Mutating a helical minibinder against FliM

A histidine, set on a helix among charged and nonpolar neighbours, is the most distinctive residue of this site on the flagellar motor switch protein FliM from Caulobacter vibrioides. The binder is a 118-residue miniprotein. Every structure and every effect on binding here is computed by a predictive model, not measured.

Target sequence: MADELDDQAAMAQWASENPPGGGEGVNEFGDFSGGMGGWDDGGGDGASERILNQDEIDSLLGFDLSGDGSDDRTGIRAIINSALVSYERLPMLEIVFDRLVRLMTTSLRNFTSDNVEVSLDNISSIRFGDYLNSIPLPAILAVFRAEELDNYGLLTVDSNLIYSIVDVLLGGRRGTAAMRIEGRPYTTIERVLVQRMIEVVLHDLKSAFEPLHPVSFSLDRLETNPRFAAIARPANAAILVKLRIDMEDRGGRIELLLPYATLEPIRKMLLQQFMGEKFGRDNIWEGHLATELWTTQMEVRAVLDEQQVPLSRVLNMQVGDTLMLNATPDSLVELRAGAIPLTRGRMGRRNHSIAVRAEAPLTPAAKKAVQKLK

Starting binder: SDEELEEIKQRVAELLDKIIQLAERLEEAGDPELLRKLEEEIWELLLEVWQLNIELVQLEEGDPEELDKLIEALLELEELIKILLQALEQMRYGDPEKAEELLKRAEELIREVEELKK

Predicted structure:
């Protein structure tokens, strides 16, 4: 019986730089997800090419205000910072957010007793100051603390979602709400209900991080003025996650902002060897698939030989016929997942069962396939 | 209605009993897996407190003194549950001495909520 792909040196390429430092129990990512020695610029360059036209232009305008006049900063520094932001993609964090979306869909359905669907619109990098200037008002901004990371994050709830949540929680018992009145302060009840929703989301975020690294998220305060939500310097880079909350005929958006400084204590776990590639994939669907494959069993085949045989011989094959294989009892067997060769191994016997012991590192094709999944 | 108010009063009393039982189990827990299960159980109690709060606000009818007492009890239960969650966090990831301090504060709050039950 072949073990899943997680116990051999070939998969260890991405885990060998990240020794299991705090690997309490078996994590869902296996021992391959151990920590690696520190760097913070290794990943994501190719994946951020699409961002250049929108977020990077906004970042250039915002960050140049803080870079006042002492050197040749007029675009070269902004371009370098954009590339650094692109290189700081964190694919394990994308896996966390995919899990978060699934958890939030369940939790918000329970919280509202309504049909809710949460979907991931976008993960990008942005300068903190640019983000604060971009928030459409009115909104509620929740400053939250990542306790084990000893730093802060920001969660923004747009006005459509605020009204949708209040209407769902109160309207089903009191009748039809009146019109929305823009510009008025939120009532105490409205703020409490939105705060409760935010705490549900932060609890789900904790659960989404659990397989990677336990992090508790506690609400520090709610703000309605972005000036009071300054948890980082305006020039500091952050990851911005945009989530869409769909409720039958209403809904809105939640945005989650995590400064890179907040993620620094676990950066090594987030950067795994998958971030070593400078190109990225635009298709986030492949990232979702990789997450599911890491947590599920995969069929592995041990191939002794493959031959081309005339079709007539196949159609006339009968019990008792002999097919000569181009292999000996000592020949190495190829282990495959689908069409991708993984490694070669030696057949043997273990505990009354036939087994294959891997004798070679992962093939280049297998390493490429793993890198593509990230 | 008086019947709905009485039902809410009984659910508040049952919730307090559940919280007391969970607090006792938390003091005895040392196993990381048990602590994880306790955390989810305590979180579910917070959701129930929030549900009762909404039901009470929507009720708006009944003896104003009883309504005020129930609202105050639910607020105290919410604080108690959050203190228990904080203690559990310290037991799992932080300072055992701070966890013990939070558990003692939880015991004091339990006595206060029991007074409101009357």
């Amino acid at each position: 019986m072949a073990d899943e792909l997680d116990d051999q040196a070939a998969m260890a390429q991405w885990a060998s730089e990240n020794p299991p430092g705090g690997g309490e129990g078996v994590n869902e990512f296996g021992d391959f997800s151990g920590g690696m020695g520190g760097w913070d610029d290794g990943g994501g360059d190719g994946a951020s090419e699409r961002i250049l036209n929108q977020d990077e232009i906004d970042s250039l305008l915002g960050f140049d205000l803080s870079g006042d006049g002492s050197d040749d900063r007029t675009g070269i520094r902004a371009i370098i910072n954009s590339a650094l932001v692109s290189y700081e993609r964190l694919p394990m964090l994308e896996i966390v957010f995919d899990r978060l979306v699934r958890l939030m869909t369940t939790s918000l359905r329970n919280f509202t007793s309504d049909n809710v669907e949460v979907s991931l619109d976008n993960i990008s990098s942005i300068r903190f100051g640019d983000y604060l200037n971009s928030i459409p008002l009115p909104a509620i901004l929740a400053v939250f603390r990542a306790e084990e990371l000893d730093n802060y994050g920001l969660l923004t709830v747009d006005s459509n979602l605020i009204y949708s949540i209040v209407d769902v929680l109160l309207g089903g018992r009191r009748g039809t709400a009146a019109m929305r009145i823009e510009g008025r302060p939120y009532t105490t009840i409205e703020r409490v209900l939105v705060q409760r929703m935010i705490e549900v989301v932060l609890h789900d975020l904790k659960s989404a991080f659990e397989p990677l690294h336990p992090v508790s998220f506690s609400l520090d305060r709610l703000e309605t003025n972005p000036r009071f939500a300054a948890i980082a310097r305006p020039a500091n880079a952050a990851i911005l996650v945009k989530l869409r909350i769909d409720m039958e005929d209403r809904g809105g958006r939640i945005e989650l902002l995590l400064p890179y400084a907040t993620l620094e204590p676990i950066r090594k776990m987030l950067l795994q060897q998958f971030m070593g590639e400078k190109f990225g994939r635009d298709n986030i669907w492949e990232g979702h698939l990789a997450t599911e494959l890491w947590t599920t069993q995969m069929e592995v085949r041990a191939v002794l030989d493959e031959q081309q045989v005339p079709l007539s011989r196949v159609l006339n094959m009968q019990v008792g016929d002999t097919l000569m294989l181009n292999a000996t009892p000592d020949s190495l067997v190829e282990l495959r997942a689908g069409a991708i060769p993984l490694t070669r191994g030696r057949m043997g016997r273990r505990n009354h069962s036939i087994a294959v012991r891997a004798e070679a590192p992962l093939t280049p094709a297998a390493k490429k396939a793993v890198q593509k999944l990230k | 209605s008086d019947e709905e108010l009485e039902e809410i009063k009984q659910r508040v009393a049952e919730l307090l009993d559940k919280i007391i039982q969970l607090a006792e189990r938390l003091e005895e827990a040392g196993d990381p897996e048990l602590l994880r299960k306790l955390e989810e159980e305590i979180w579910e109690l917070l959701l129930e407190v929030w549900q009762l709060n909404i039901e009470l606000v929507q009720l708006e009818e009944g003896d104003p003194e009883e309504l005020d007492k129930l609202i105050e009890a639910l607020l105290e239960l919410e604080e108690l549950i959050k203190i228990l969650l904080q203690a559990l966090e310290q037991m799992r990831y932080g300072d055992p001495e701070k966890a013990e301090e939070l558990l003692k504060r939880a015991e004091e709050l339990i006595r206060e909520v029991e007074e409101l039950k009357k």

At the start, the binder's second helix lays W43 against that histidine, H203, and W50 against target R196 and E199, while I54 touches target L193. Its third helix adds mostly polar contacts. Each round mutates the template, meaning the best design so far, and is judged against it.

Round 1. What follows from E to Q at position 89, in the binder's third helix?

Prediction: The mutation is probably harmful. Binder E89 hydrogen bonds to target S216 but lies near the like charge of target E148. Glutamine removes that repulsion, yet only grazes S216. The binder also shifts, pulling I54 off target L193 and bringing its E27 and E28 to target K374. These losses may outweigh the relief of charge. The template stays.

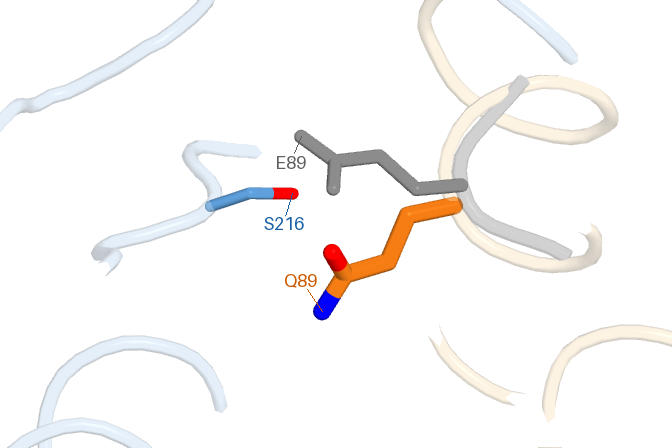
E to Q at position 89 near target S216, with the old side chain gray, the new one orange and target residues blue. Dashes in these pictures mark polar contacts in a single prediction; the text goes by what most predictions agree on, which may be fewer bonds.

Round 2. How does the binder fare with W to Q at position 50, in its second helix?

Prediction: This is expected to diminish binding greatly. Binder W50 rests against target R196 and E199, whereas with glutamine the binder has no reliable placement. A broad ring can cover the aliphatic stems of charged residues, which a small polar amide presumably cannot. W50 is kept.

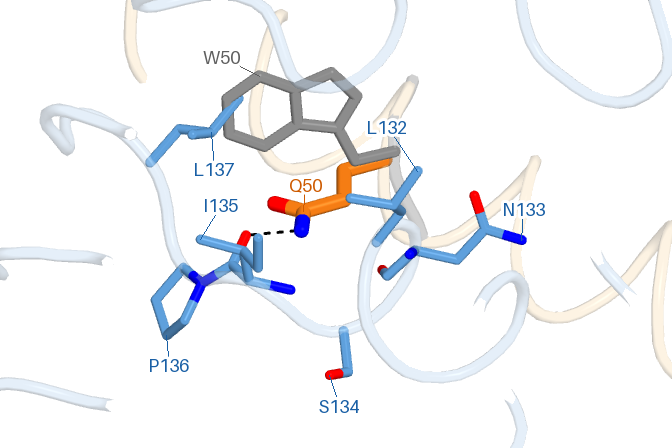
W to Q at position 50, shown with target residues L132 through L137.

Round 3. What is the effect of K to R at position 82, in the third helix?

Prediction: Arginine is predicted to boost binding. Both side chains form a salt bridge with target E199, and elsewhere binder E40 gains a hydrogen bond to target H203. The flat guanidinium group may pair with the carboxylate in a better geometry than lysine's amine does. R82 enters the template.

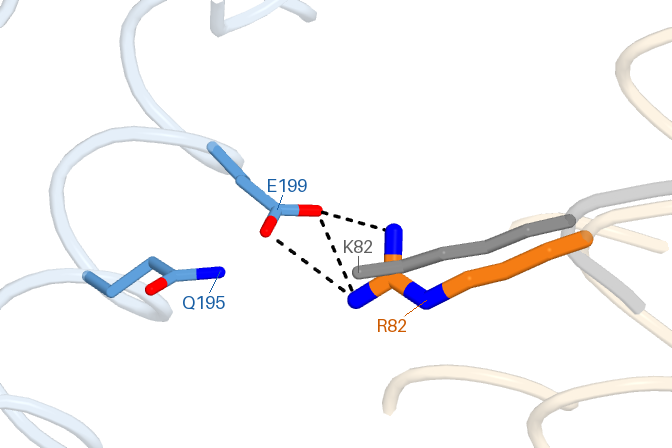
K to R at position 82, with target Q195 and E199.

Round 4. What comes of N to D at position 53, in the second helix?

Prediction: The change is strongly deleterious. Binder N53 hydrogen bonds to target R196, and the aspartate variant cannot be placed with confidence. An acid might seem a natural partner for arginine, but target E199 is a helical turn from R196, so a neutral amide may suit the mixed charges better. N53 remains.

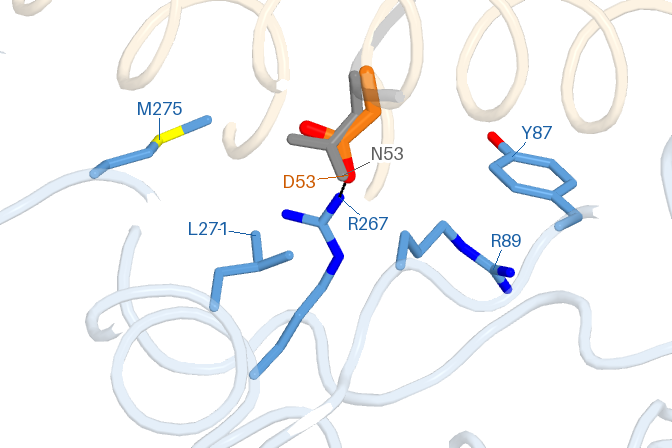
N to D at position 53, with target residues including Y87, R89 and R267.

Round 5. What happens with W to M at position 43, in the second helix?

Prediction: Methionine is very harmful. In the template, W43 lies across target E199, V200 and H203; after the mutation, no dependable complex emerges. Methionine is nonpolar too, so the size or flat shape of tryptophan probably matters as well. The template is unchanged.

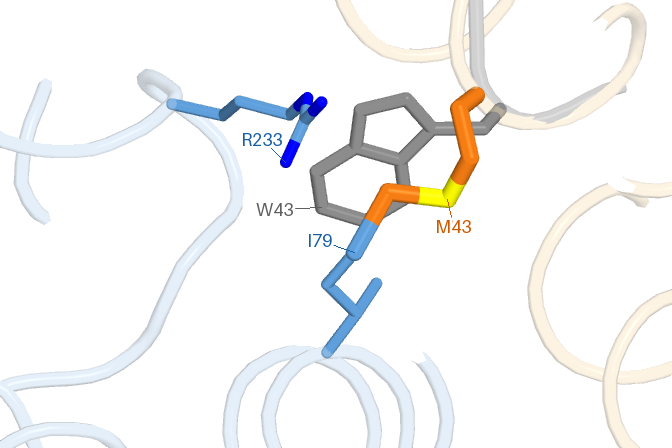
W to M at position 43, with target I79 and R233.

Round 6. How does V to Y at position 57, late in the second helix, compare?

Prediction: The mutation is roughly neutral. Binder V57 has no lasting contact with the target, while tyrosine reaches target L170 and R173 and hydrogen bonds to R174. Among other gains, binder E33 forms a salt bridge with target R281. However, binder E40 loses its hydrogen bond to target H203, and binder Q58 its bond to the backbone of target L169. Gains and losses appear to cancel, and the template keeps valine.

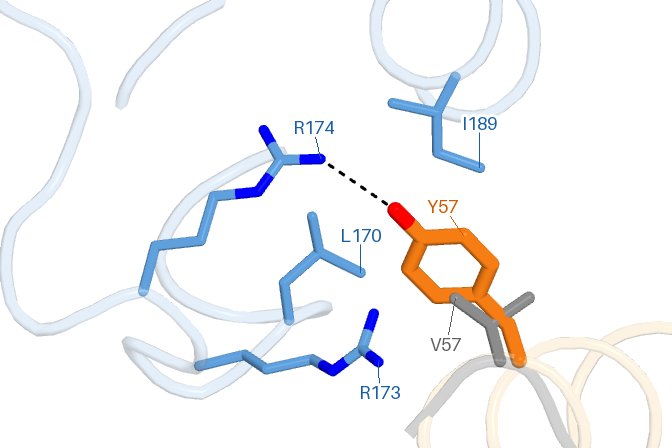
V to Y at position 57, with target L170, R173, R174 and I189.

Round 7. What about V to K at position 57?

Prediction: Lysine is modelled to diminish binding sharply. Although valine has no steady contact to lose, the variant finds no convincing position on the target. One possible reason is that a positive charge is unwelcome near target L170, R173 and R174. The mutation is dropped.

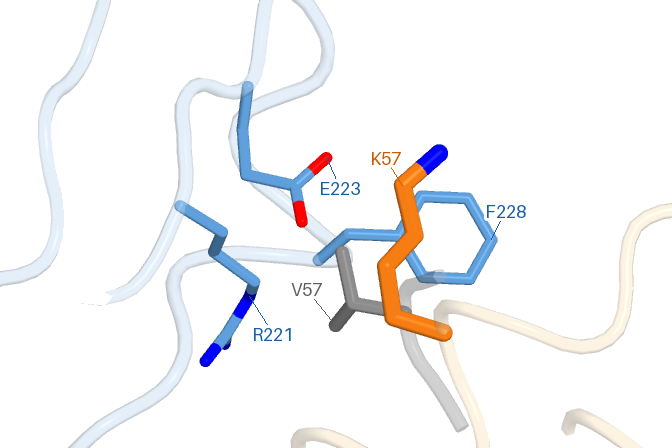
V to K at position 57, with target R221, E223 and F228.

Round 8. What does W to Q at position 43 do?

Prediction: It is highly deleterious. The packing of binder W43 on target E199, V200 and H203 gives way to an uncertain placement. Glutamine and methionine differ in polarity but both lack a broad ring, which may be their shared shortcoming. W43 stays.

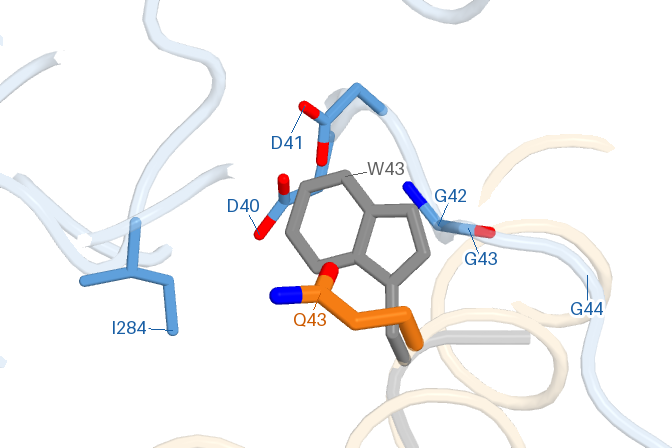
W to Q at position 43, with target D40 through G44 and I284.

Round 9. How does the design respond to V to F at position 57?

Prediction: Phenylalanine is beneficial. It settles against target L170, which valine does not steadily touch. A plausible reading of the series is that this spot favors a long, wholly nonpolar side chain: valine is too short, lysine is charged, and tyrosine's hydroxyl comes with a reshuffling of polar contacts that offsets its ring. F57 is carried forward with R82.

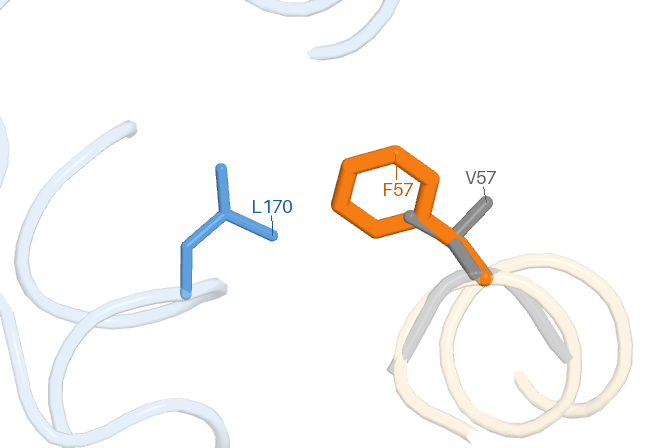
V to F at position 57, with target L170.

Round 10. What results from W to Q at position 50 together with Q to K at position 58, both in the second helix?

Prediction: The pair is severely harmful. In the template, W50 covers target F111, R196 and E199, and Q58 hydrogen bonds to the backbone of target L170. The double mutant has no trustworthy bound arrangement. Round 2 suggests that losing W50 is explanation enough, so little is learned about K58. Neither mutation is taken from this round.

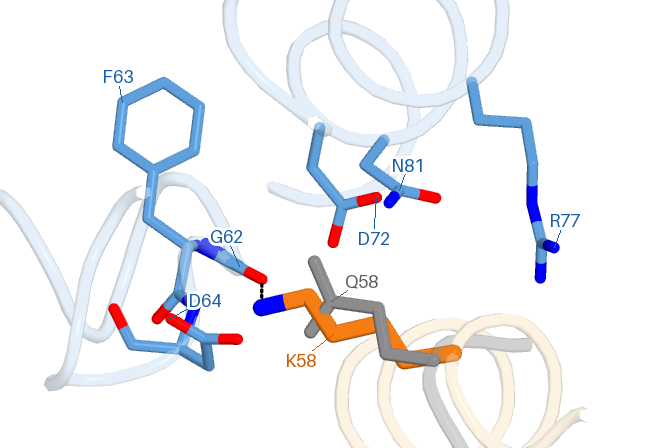
Q to K at position 58 in the double mutant, with target residues including F63, D64 and R77.

Round 11. What results from Q to K at position 51 and Q to K at position 58, in the second helix, with Y to R at position 93, in the third?

Prediction: Together they are helpful. Binder K51 hydrogen bonds to target N110, where glutamine has no regular partner. K58 leans on target L170 in place of the backbone hydrogen bond. R93 trades tyrosine's packing on target E148 and P214 for a salt bridge with target E147, while binder R92 loses its salt bridge to target E210. Lysine's reach and arginine's charge beside an acidic patch could both contribute, but no mutation can be credited alone. All three join the template.

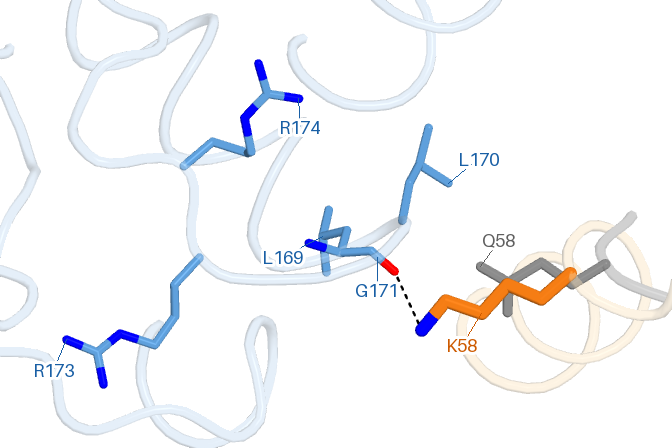
Q to K at position 58 in the triple mutant, with target L169, L170, G171, R173 and R174.

Round 12. What is the effect of W to F at position 43?

Prediction: Computed binding is greatly diminished. With tryptophan, the binder sits on target E199, V200 and H203; with phenylalanine, its position is unresolved. An aromatic ring alone seems insufficient, and all three replacements point to a need for the larger indole. W43 is retained.

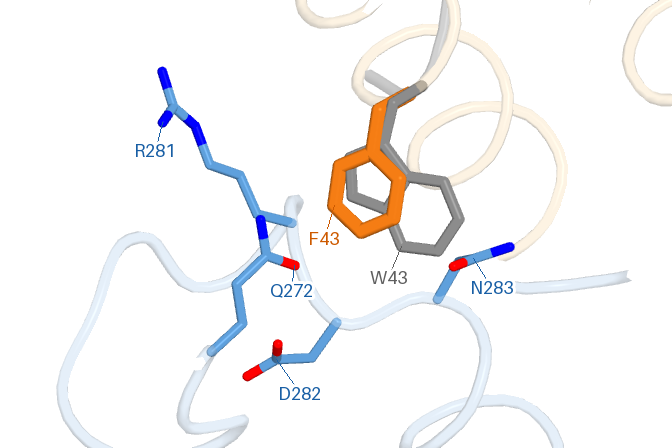
W to F at position 43, with target Q272, R281, D282 and N283.

Round 13. What follows from E to M at position 40, in the second helix?

Prediction: The mutation is strongly deleterious. Binder E40 hydrogen bonds to target H203, and the methionine variant lacks a credible placement. Methionine has similar length but is a poor hydrogen bond partner, which suggests that the carboxylate matters. The template stands.

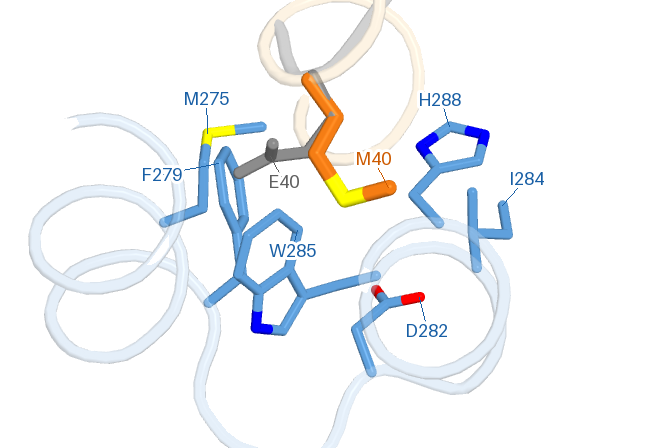
E to M at position 40, with target residues including M275, F279 and W285.

Round 14. What of E to T at position 40?

Prediction: Threonine is also very harmful. The modelled complex becomes unreliable, perhaps because this short, uncharged residue cannot replace glutamate beside target H203. Yet that hydrogen bond is absent at the start and in round 6 without a similar collapse, so contacts only partly explain these results. E40 stays.

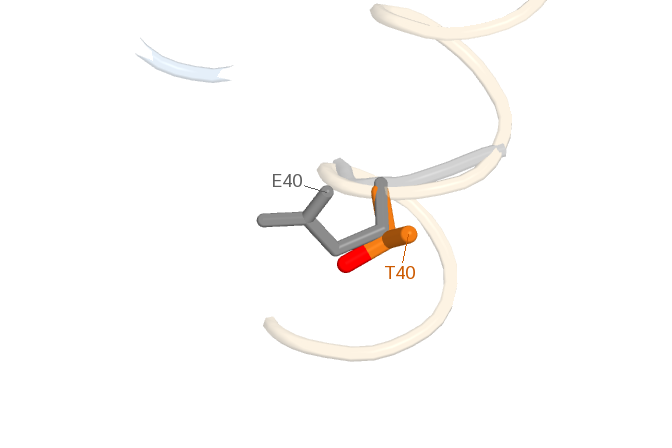
E to T at position 40, with no target residue near enough to be drawn.

The best design is therefore the template from round 11, which is predicted to bind far better than the start, with a confidently modelled interface. It carries Q to K at position 51, V to F at position 57, Q to K at position 58, K to R at position 82 and Y to R at position 93.

Final binder: SDEELEEIKQRVAELLDKIIQLAERLEEAGDPELLRKLEEEIWELLLEVWKLNIELFKLEEGDPEELDKLIEALLELEELIRILLQALEQMRRGDPEKAEELLKRAEELIREVEELKK

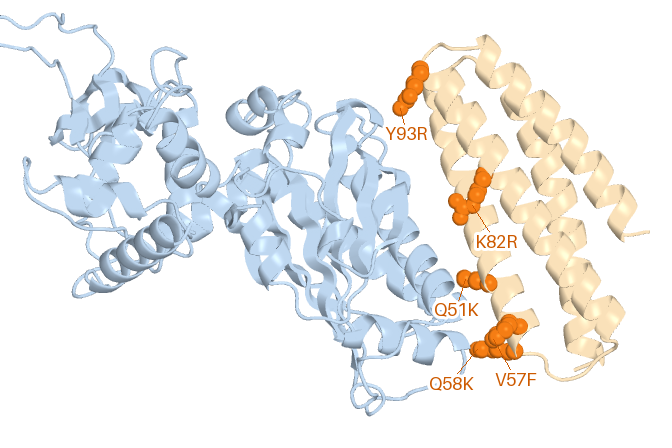
The whole final complex, with the target pale blue, the binder pale orange and side chains that differ from the start as orange spheres.

For this target, the predictions favor a helix bearing two tryptophans: W43 over target E199, V200 and H203, and W50 over target F111, R196 and E199. Further along, nonpolar I54 and F57 cover the target patch of L169, L170, I189 and L193. Around this core, they favor glutamate at binder position 40 for target H203, a neutral asparagine at 53 for target R196, arginine at 82 for target E199 and, less certainly, glutamate at 89 for target S216. Binder K51, K58 and R93 are favored as a set. The predictions argue against shrinking either tryptophan, replacing E40 with methionine or threonine, and putting aspartate at 53 or lysine at 57.